User: The target is a U-box domain-containing protein from Emiliania huxleyi: MPARSRAQLEVPRDERRAAEAQGPSSAAEAPAPREEEPPADFICPITTELMSDPVMAADGHSYERSAIERWLATKSTSPMTGEALVHSFLAPNHTLRRMIREWEEANAR

The starting binder is a nanobody, numbered sequentially along its chain: QVQLVESGGGLVQAEGSLRLSCLVSGDDFSNGNVGWYRQAPGKQREFVARILWDFLISYADSVRGRFTISKDNSKKTLYLQMGSLQPEDTAVYYCRLFRYTFYWGQGTQVTVSS

Structure prediction before any mutation:
Amino acid sequence: MPARSRAQLEVPRDERRAAEAQGPSSAAEAPAPREEEPPADFICPITTELMSDPVMAADGHSYERSAIERWLATKSTSPMTGEALVHSFLAPNHTLRRMIREWEEANAR
Amino acid sequence: QVQLVESGGGLVQAEGSLRLSCLVSGDDFSNGNVGWYRQAPGKQREFVARILWDFLISYADSVRGRFTISKDNSKKTLYLQMGSLQPEDTAVYYCRLFRYTFYWGQGTQVTVSS
């Protein structure tokens, strides 16, 4: 069983970590800070923003209701693929809405 | 593998102009939602502009009328023409592609001196 790491906070290796942190590690690993970025599944493909009222279109993708309604007012194609949608019905995605709200609550802390 | 590479940043005087470019390697550029974000020191990253399918364009209110987003699908390149630059436009500018997931560039610094 591994020991609790709190008892190991006094291990002195910070000078090597500081030198390595000054090194080139940040340039290759990730873009600028994105730790608040929502999971991609929670993002409307039209607005690229977190959805508040996700609805599923005929292409099987979920969108912000207001965004996909505006899209369908003049178009009959999938915003994701450009292919024709077989119908214009939009089904509320209650599970996704709950998951998004849970994610928001967790990230508010 | 999708990669995004920004270029065109630099130092410019207030009221000046710059044009940023973002070269996107890989698929999904034409069909993706592509855009620009920026982050000033000590601030959260903020939306600047985005374009979907060459015609669905949005701007942040702070840049509307001064910045123009465009794309060239044959060159797989996204552009941001920035005019009437002010010191508050100073930031690292990031290119982003969204399709199924997010892809980010590493950013290009824009510094507007007074």

All structures and binding outcomes here are computed predictions, not assay measurements.

The first round is L52I/F55Y/R96Q/R99V. In the binder's CDR2, Leu52 touches target Ile46, and Phe55 touches Trp71 and Lys75. In CDR3, Arg96 bonds to target Glu37 and Thr48, and Arg99 to the Met80 backbone. How does this variant bind compared with the starting design?

Reply: It is predicted to bind far more weakly, with no reliable placement on the target. Losing Arg96's salt bridge could contribute, but the swaps cannot be separated. The starting design remains the parent.

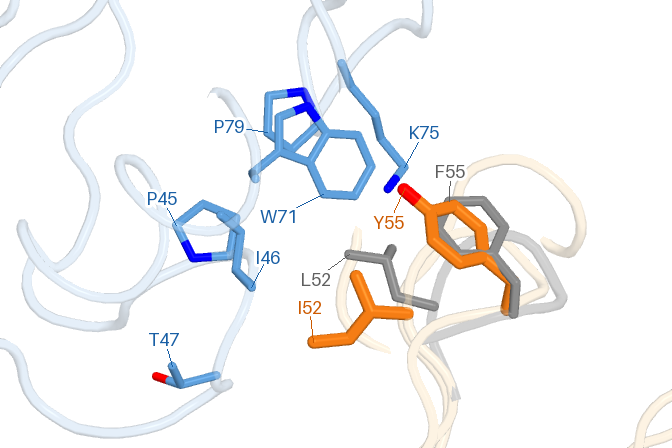
F55Y and L52I on the parent's pose near target Ile46, Trp71 and Lys75, with old side chains gray, new ones orange and target residues blue. The close-ups each come from a single predicted structure, whose polar contacts are dashed; a bond that most other predictions lack is treated as absent in the text.

User: Asn33 in CDR1 hydrogen-bonds to the backbone of target Pro45 and Ile46 and rests against Thr48. Does N33Y retain less affinity than the parent?

Reply: Yes, far less is predicted, and no dependable pose emerges. A bulky tyrosine probably cannot fit where the small amide meets the target's backbone.

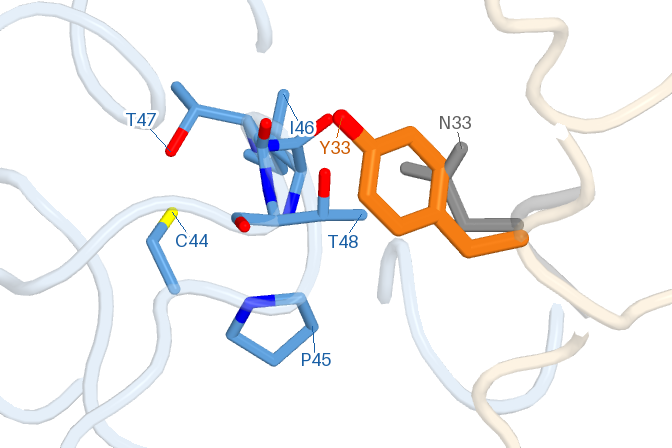
N33Y on the parent's pose, beside target Pro45, Ile46 and Thr48.

User: Take N33S/R50G/F55H/F98S. Besides Asn33 and Phe55, it replaces CDR2's Arg50, bonded to the target's Thr47 backbone, and CDR3's Phe98, lying against target Ala40, Ile43, Pro45 and Thr48. Does it reduce the binder's hold?

Reply: Yes, the predicted hold is greatly reduced, and the binder finds no convincing position. Every swap shortens or shrinks a contacting side chain, which probably strips away too much interface.

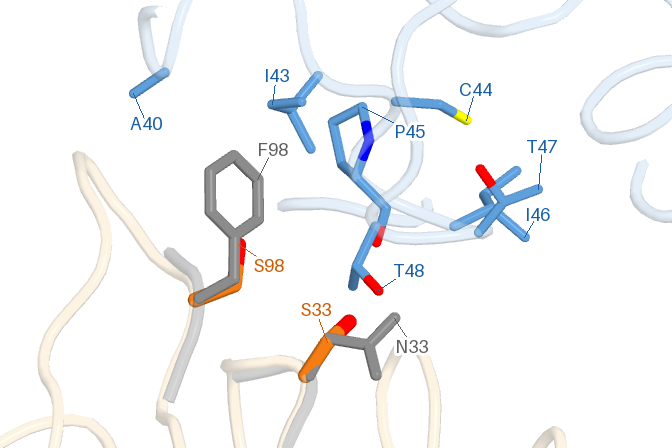
F98S and N33S on the parent's pose, near target Ile43, Pro45, Ile46 and Thr48.

User: How would N33H, replacing that same backbone-bonding asparagine, change the interaction?

Reply: It is expected to weaken it greatly, leaving the pose uncertain. Histidine can form hydrogen bonds, but like tyrosine it carries a ring, so the site seems to need asparagine's size and geometry.

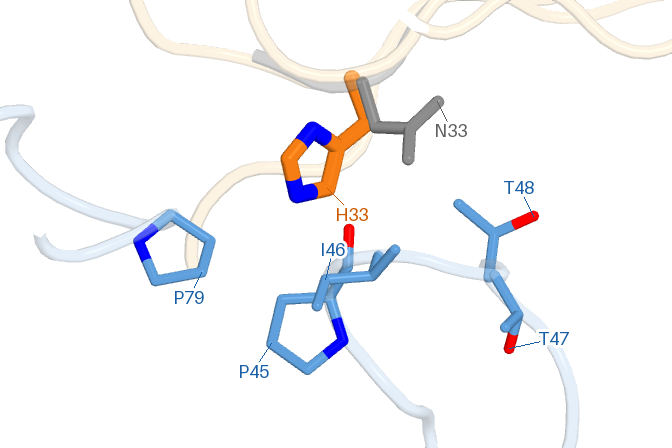
N33H on the parent's pose, next to target Pro45, Ile46 and Thr48.

User: Asn31 in CDR1 only grazes target Met80. Tighter or looser binding after N31S?

Reply: Neither, really, in the prediction. The pose shifts, and serine brushes target Pro79 and Met80. Neither small polar residue appears to contribute much, and the parent stays.

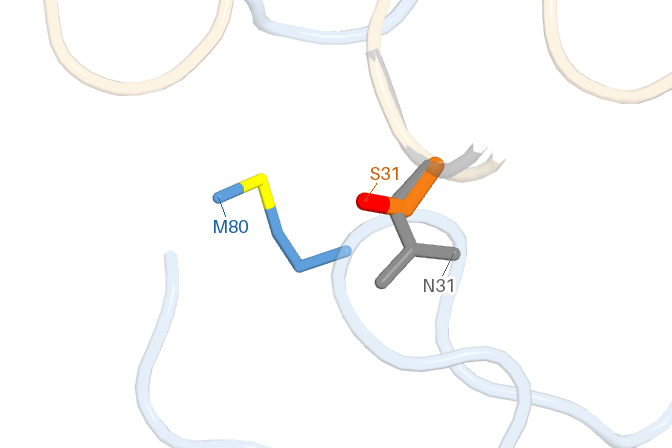
N31S near target Met80, with the old binder laid onto the new pose.

User: Phe55 lies against target Trp71 and Lys75. With F55Q, would the complex be more or less stable?

Reply: Much less stable, as modelled, with no trustworthy pose. Flexible, polar glutamine is probably a poor substitute for a flat ring against tryptophan and the hydrocarbon stretch of lysine.

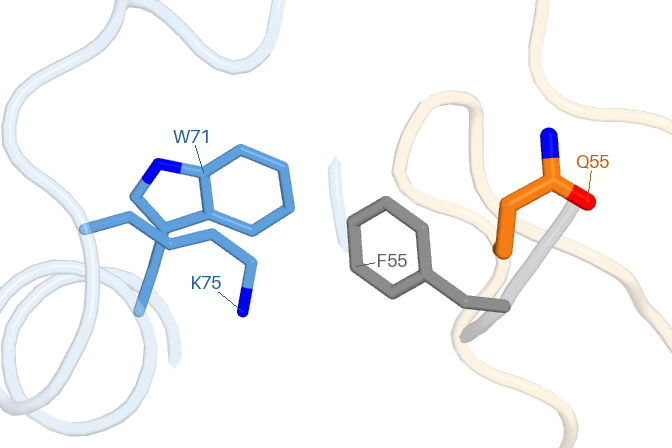
F55Q on the parent's pose, by target Trp71 and Lys75.

User: Leu52 contacts target Ile46. How does the L52F variant bind compared with the parent?

Reply: It is predicted to bind more tightly. In a shifted pose, phenylalanine keeps Ile46 and also reaches target Trp71 and Pro79. The larger ring likely fills a hydrophobic space that leucine leaves partly empty. This variant becomes the parent.

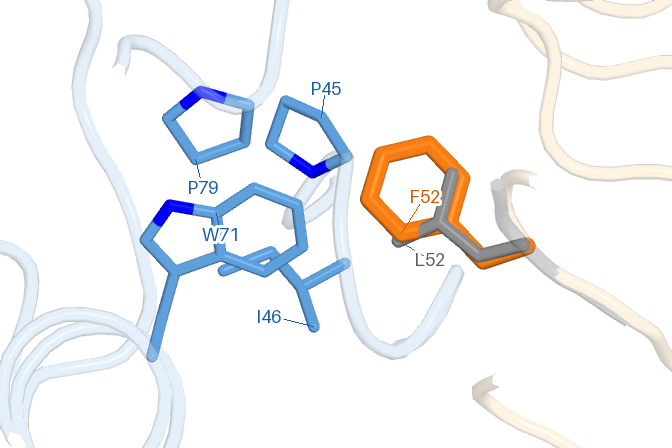
L52F among target Ile46, Trp71 and Pro79, with the old binder laid onto the new pose.

User: Leu56, also in CDR2, touches target Trp71. Does L56F retain less affinity?

Reply: No, its predicted affinity is about the same. The ring adds target Ile46, Ala67 and Arg70. As the pose moves, binder Arg96 settles against target Thr48, but binder Trp53 leaves target Thr81. Gains and losses may cancel, and the parent is unchanged.

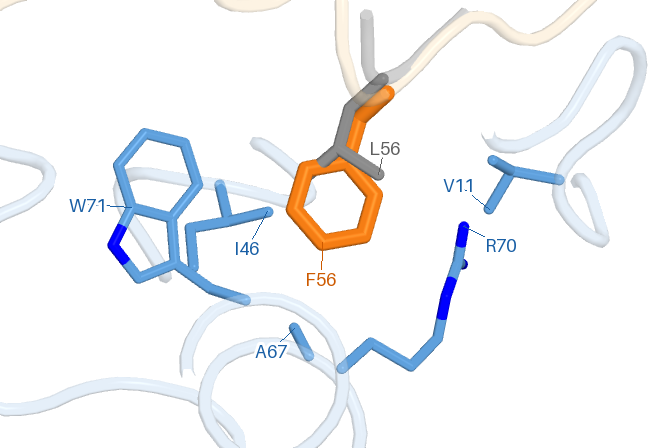
L56F near target Ile46, Ala67, Arg70 and Trp71, with the old binder laid onto the new pose.

User: Arg99 rests on target Met80 and hydrogen-bonds to its backbone. Does R99Y reduce the hold?

Reply: No, the modelled hold is essentially unaffected. Tyrosine makes the same contacts, and a shift brings binder Tyr100 against target His61. Arginine's charge therefore seems dispensable. The parent stays.

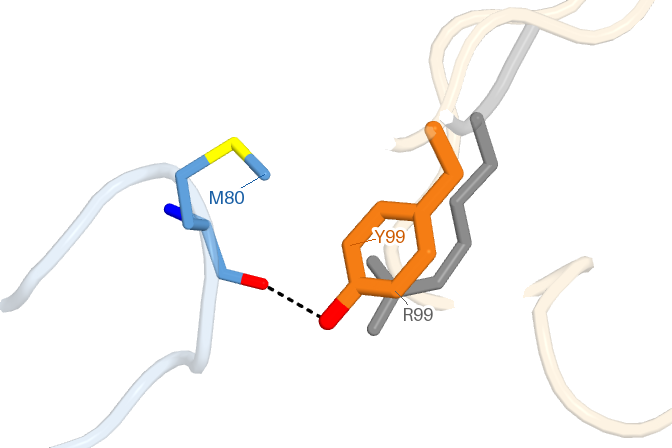
R99Y beside target Met80.

User: The next round is N31H/L56F/S58K/R99Y. Asn31 skims target Pro79, Met80 and Thr81, Leu56 touches Trp71, and Arg99 holds Met80, while CDR2's Ser58 has no lasting contact. How would this change the interaction?

Reply: It is predicted to strengthen it. His31 lies against target Thr81, Lys58 forms a salt bridge with target Glu49, and Phe56 and Tyr99 repeat their earlier contacts. In the shifted pose, binder Arg50 also pairs with Glu49, Phe55 meets target Arg70 and Arg96 meets Thr48, while Trp53 loses Thr81.

L56F and R99Y each make little difference alone, which points to His31, Lys58 or the combination, without isolating a cause. All four swaps enter the new parent.

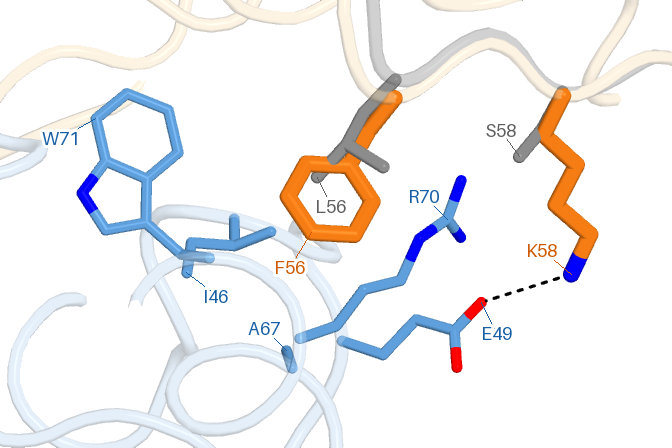
L56F and S58K near target Ile46, Glu49, Arg70 and Trp71, with the old binder laid onto the new pose.

User: Phe52 sits against target Ile46, Trp71 and Pro79. Tighter or looser after F52P?

Reply: Far looser, by prediction. Proline hardly reaches Ile46, and the pose moves. Binder Phe98 gains target Ala40, but Trp53 loses its hydrogen bond to the target's Pro79 backbone. Proline probably empties the hydrophobic space and may distort CDR2.

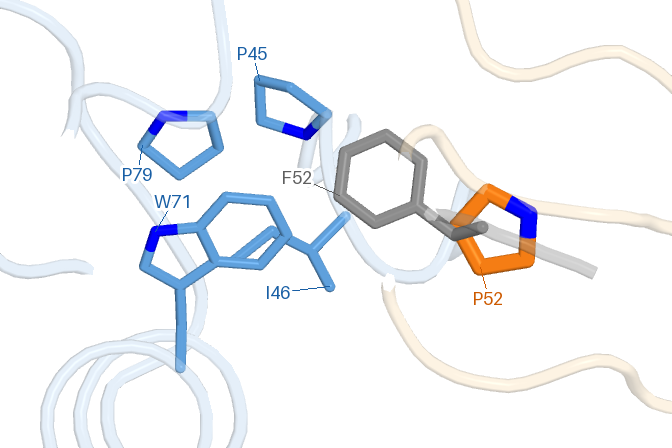
F52P near target Ile46, Trp71 and Pro79.

User: Now F55S/F98I/Y100W/F102Y. Phe55 contacts target Arg70, Trp71 and Lys75. In CDR3, Phe98 covers target Ile43, Pro45 and Thr48, Tyr100 touches His61 and Met80, and Phe102 touches Ile43 and Thr48. Would the complex be more or less stable?

Reply: Much less stable in the prediction, with no credible pose. Losing the ring at 55 echoes F55Q and might suffice, though the CDR3 swaps could also contribute.

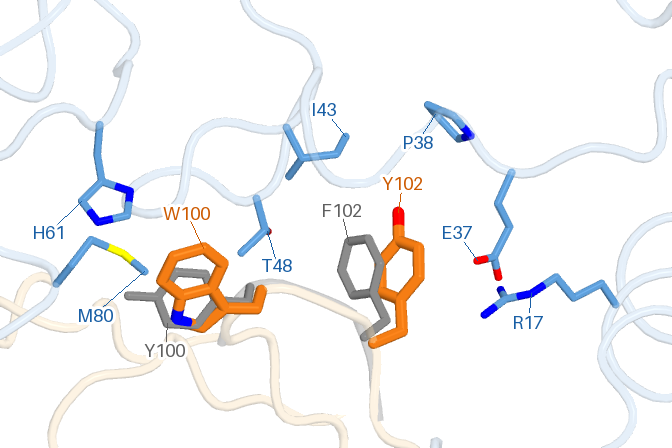
Y100W and F102Y on the parent's pose, near target Ile43, Thr48, His61 and Met80.

User: In W53F/F55V/F56Y/Y100E, CDR2's Trp53 starts against target Trp71 and Gly82, bonded to the Pro79 backbone. Phe56 spans target Ile46, Ala67, Arg70 and Trp71, and Phe55 and Tyr100 sit as before. How does this variant compare with the parent?

Reply: It is predicted to bind far more weakly. In a changed pose, Phe53 touches target Trp71 and Lys75, Val55 has no consistent partner, and Tyr56 keeps only Trp71. Glu100 merely skims target Ala40, His61 and Met80. Thinner hydrophobic packing is a likely reason, but no single swap can be blamed.

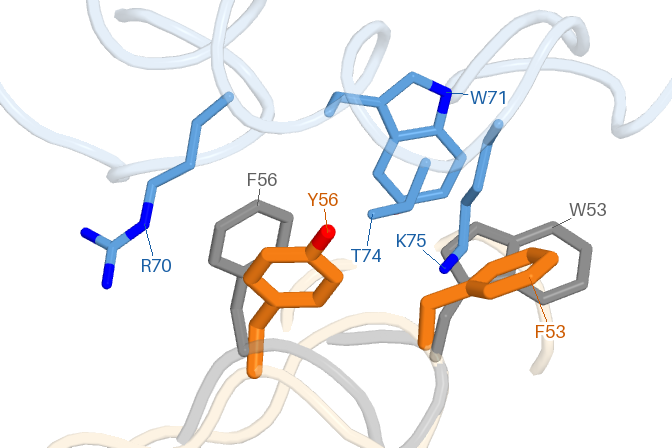
F56Y and W53F near target Arg70, Trp71 and Lys75, with the old binder laid onto the new pose.

User: Consider D28T/G32A/W53G/T101R. Asp28 and Gly32 in CDR1 have no stable target contact, Trp53 engages target Trp71, Pro79 and Gly82, and CDR3's Thr101 grazes target Ala40. Does this variant retain less affinity?

Reply: No, it is predicted to hold more. Thr28, Ala32 and Arg101 make no persistent contact, and Gly53 only brushes target Trp71, so their own contacts do not explain the gain. As the pose shifts, however, binder His31 meets target Met80 and hydrogen-bonds to the Thr81 backbone, and binder Asp54 forms a salt bridge with target Lys75.

Removing tryptophan may let the loops settle differently, but no swap is isolated. All four carry into the new parent.

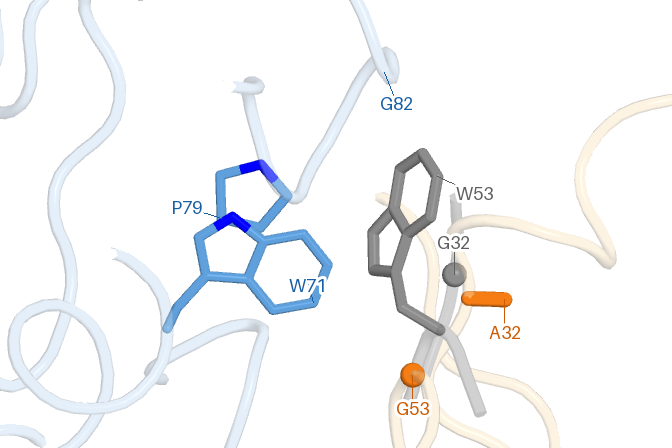
W53G and G32A, with target Trp71, Pro79 and Gly82.

User: Tyr100 now hydrogen-bonds to target His61 and rests against both it and Met80. Does Y100K reduce the hold?

Reply: No, the computed hold is about the same. Lysine keeps Met80 but loses His61, and in the shifted pose binder Asn33 loses its bond to target Pro45. Lysine's long hydrocarbon stretch may cover methionine well enough. The parent stays.

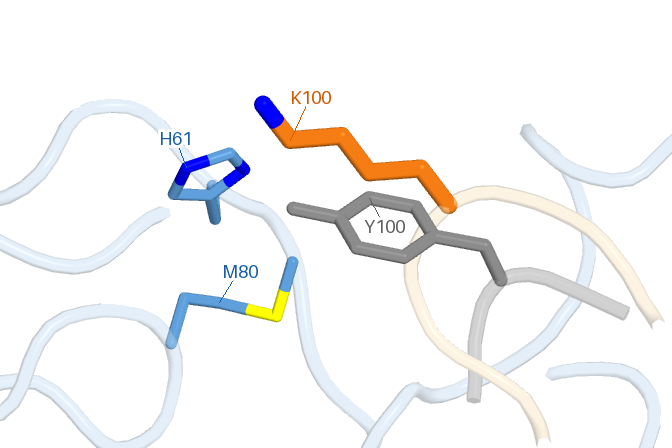
Y100K near target His61 and Met80.

User: How would F52M/G53E/Y99I/F102Y change the interaction? Phe52 contacts target Ile46, Trp71 and Pro79, Gly53 skims Trp71, Tyr99 holds Met80, and Phe102 touches Ile43 and Thr48.

Reply: It is expected to weaken it greatly, with no well-defined pose. Losing the ring at 52 or putting a charge beside target Trp71 could be costly, but these causes cannot be told apart.

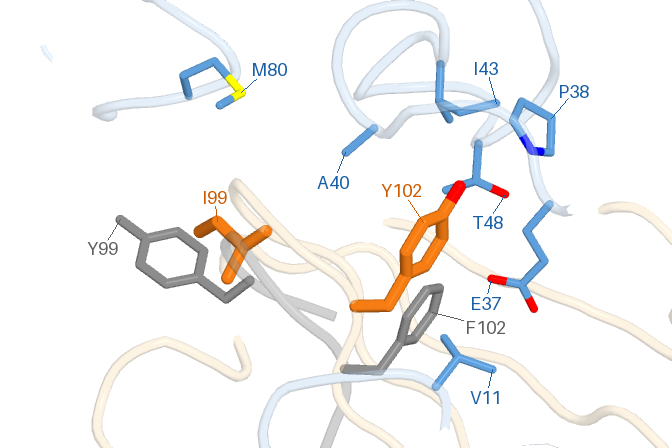
F102Y and Y99I near target Ile43, Thr48 and Met80.

User: Arg50 forms salt bridges with target Glu10 and Glu49, and lies against Thr47, bonded to its backbone. Tighter or looser after R50Y?

Reply: Neither, really, as predicted. Tyrosine keeps only the packing on Thr47, and as the pose shifts, binder Asn33 loses its bond to target Pro45. The contacts do not explain why this costs so little, though exposed salt bridges often add little net stability. The parent stays.

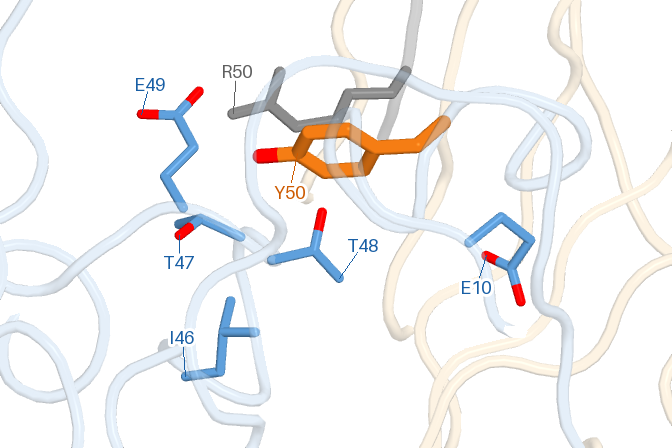
R50Y near target Glu10, Thr47 and Glu49.

User: Which design is best overall, and what does this target want from a binder?

Reply: The best combines L52F, N31H/L56F/S58K/R99Y and D28T/G32A/W53G/T101R. It is predicted to bind far better than the start, with a confidently modelled interface.

Its sequence is: QVQLVESGGGLVQAEGSLRLSCLVSGDTFSHANVGWYRQAPGKQREFVARIFGDFFIKYADSVRGRFTISKDNSKKTLYLQMGSLQPEDTAVYYCRLFYYRFYWGQGTQVTVSS

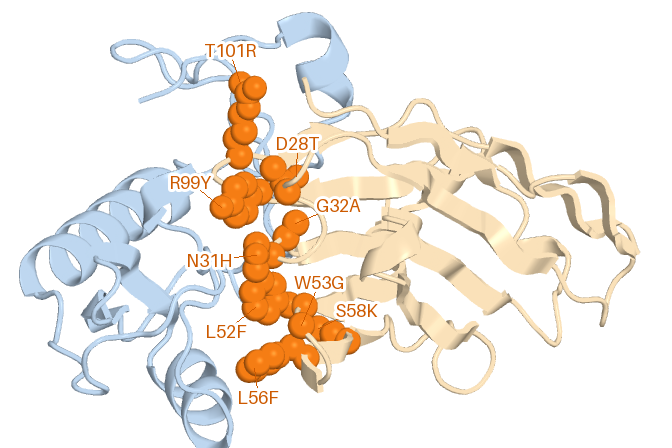
The final complex, with the target pale blue, the binder pale orange and side chains that differ from the start as orange spheres.

The predictions favor aromatic packing around the target's Ile46 and helical Trp71. Binder Phe52 does better there than leucine or proline, and every variant replacing Phe55 fares much worse, although only glutamine is tried alone. Position 56 accepts leucine or phenylalanine, and 53 can be glycine, at least alongside its accompanying swaps.

They also favor binder Asn33 against the target's Pro45 and Ile46 backbone. Phe98 and Phe102 cover target Ile43 and Thr48, with Arg96 bonding to Thr48, though none of these is tested singly. Beside target Met80, long or aromatic side chains serve: arginine or tyrosine at 99, tyrosine or lysine at 100. Binder His31 against target Thr81, Lys58 with Glu49 and Asp54 with Lys75 accompany predicted gains, while Arg50's salt bridges appear optional.

The swaps to avoid, by these predictions, are rings at 33, proline at 52, a polar replacement for Phe55, and changes to several contacting aromatics at once.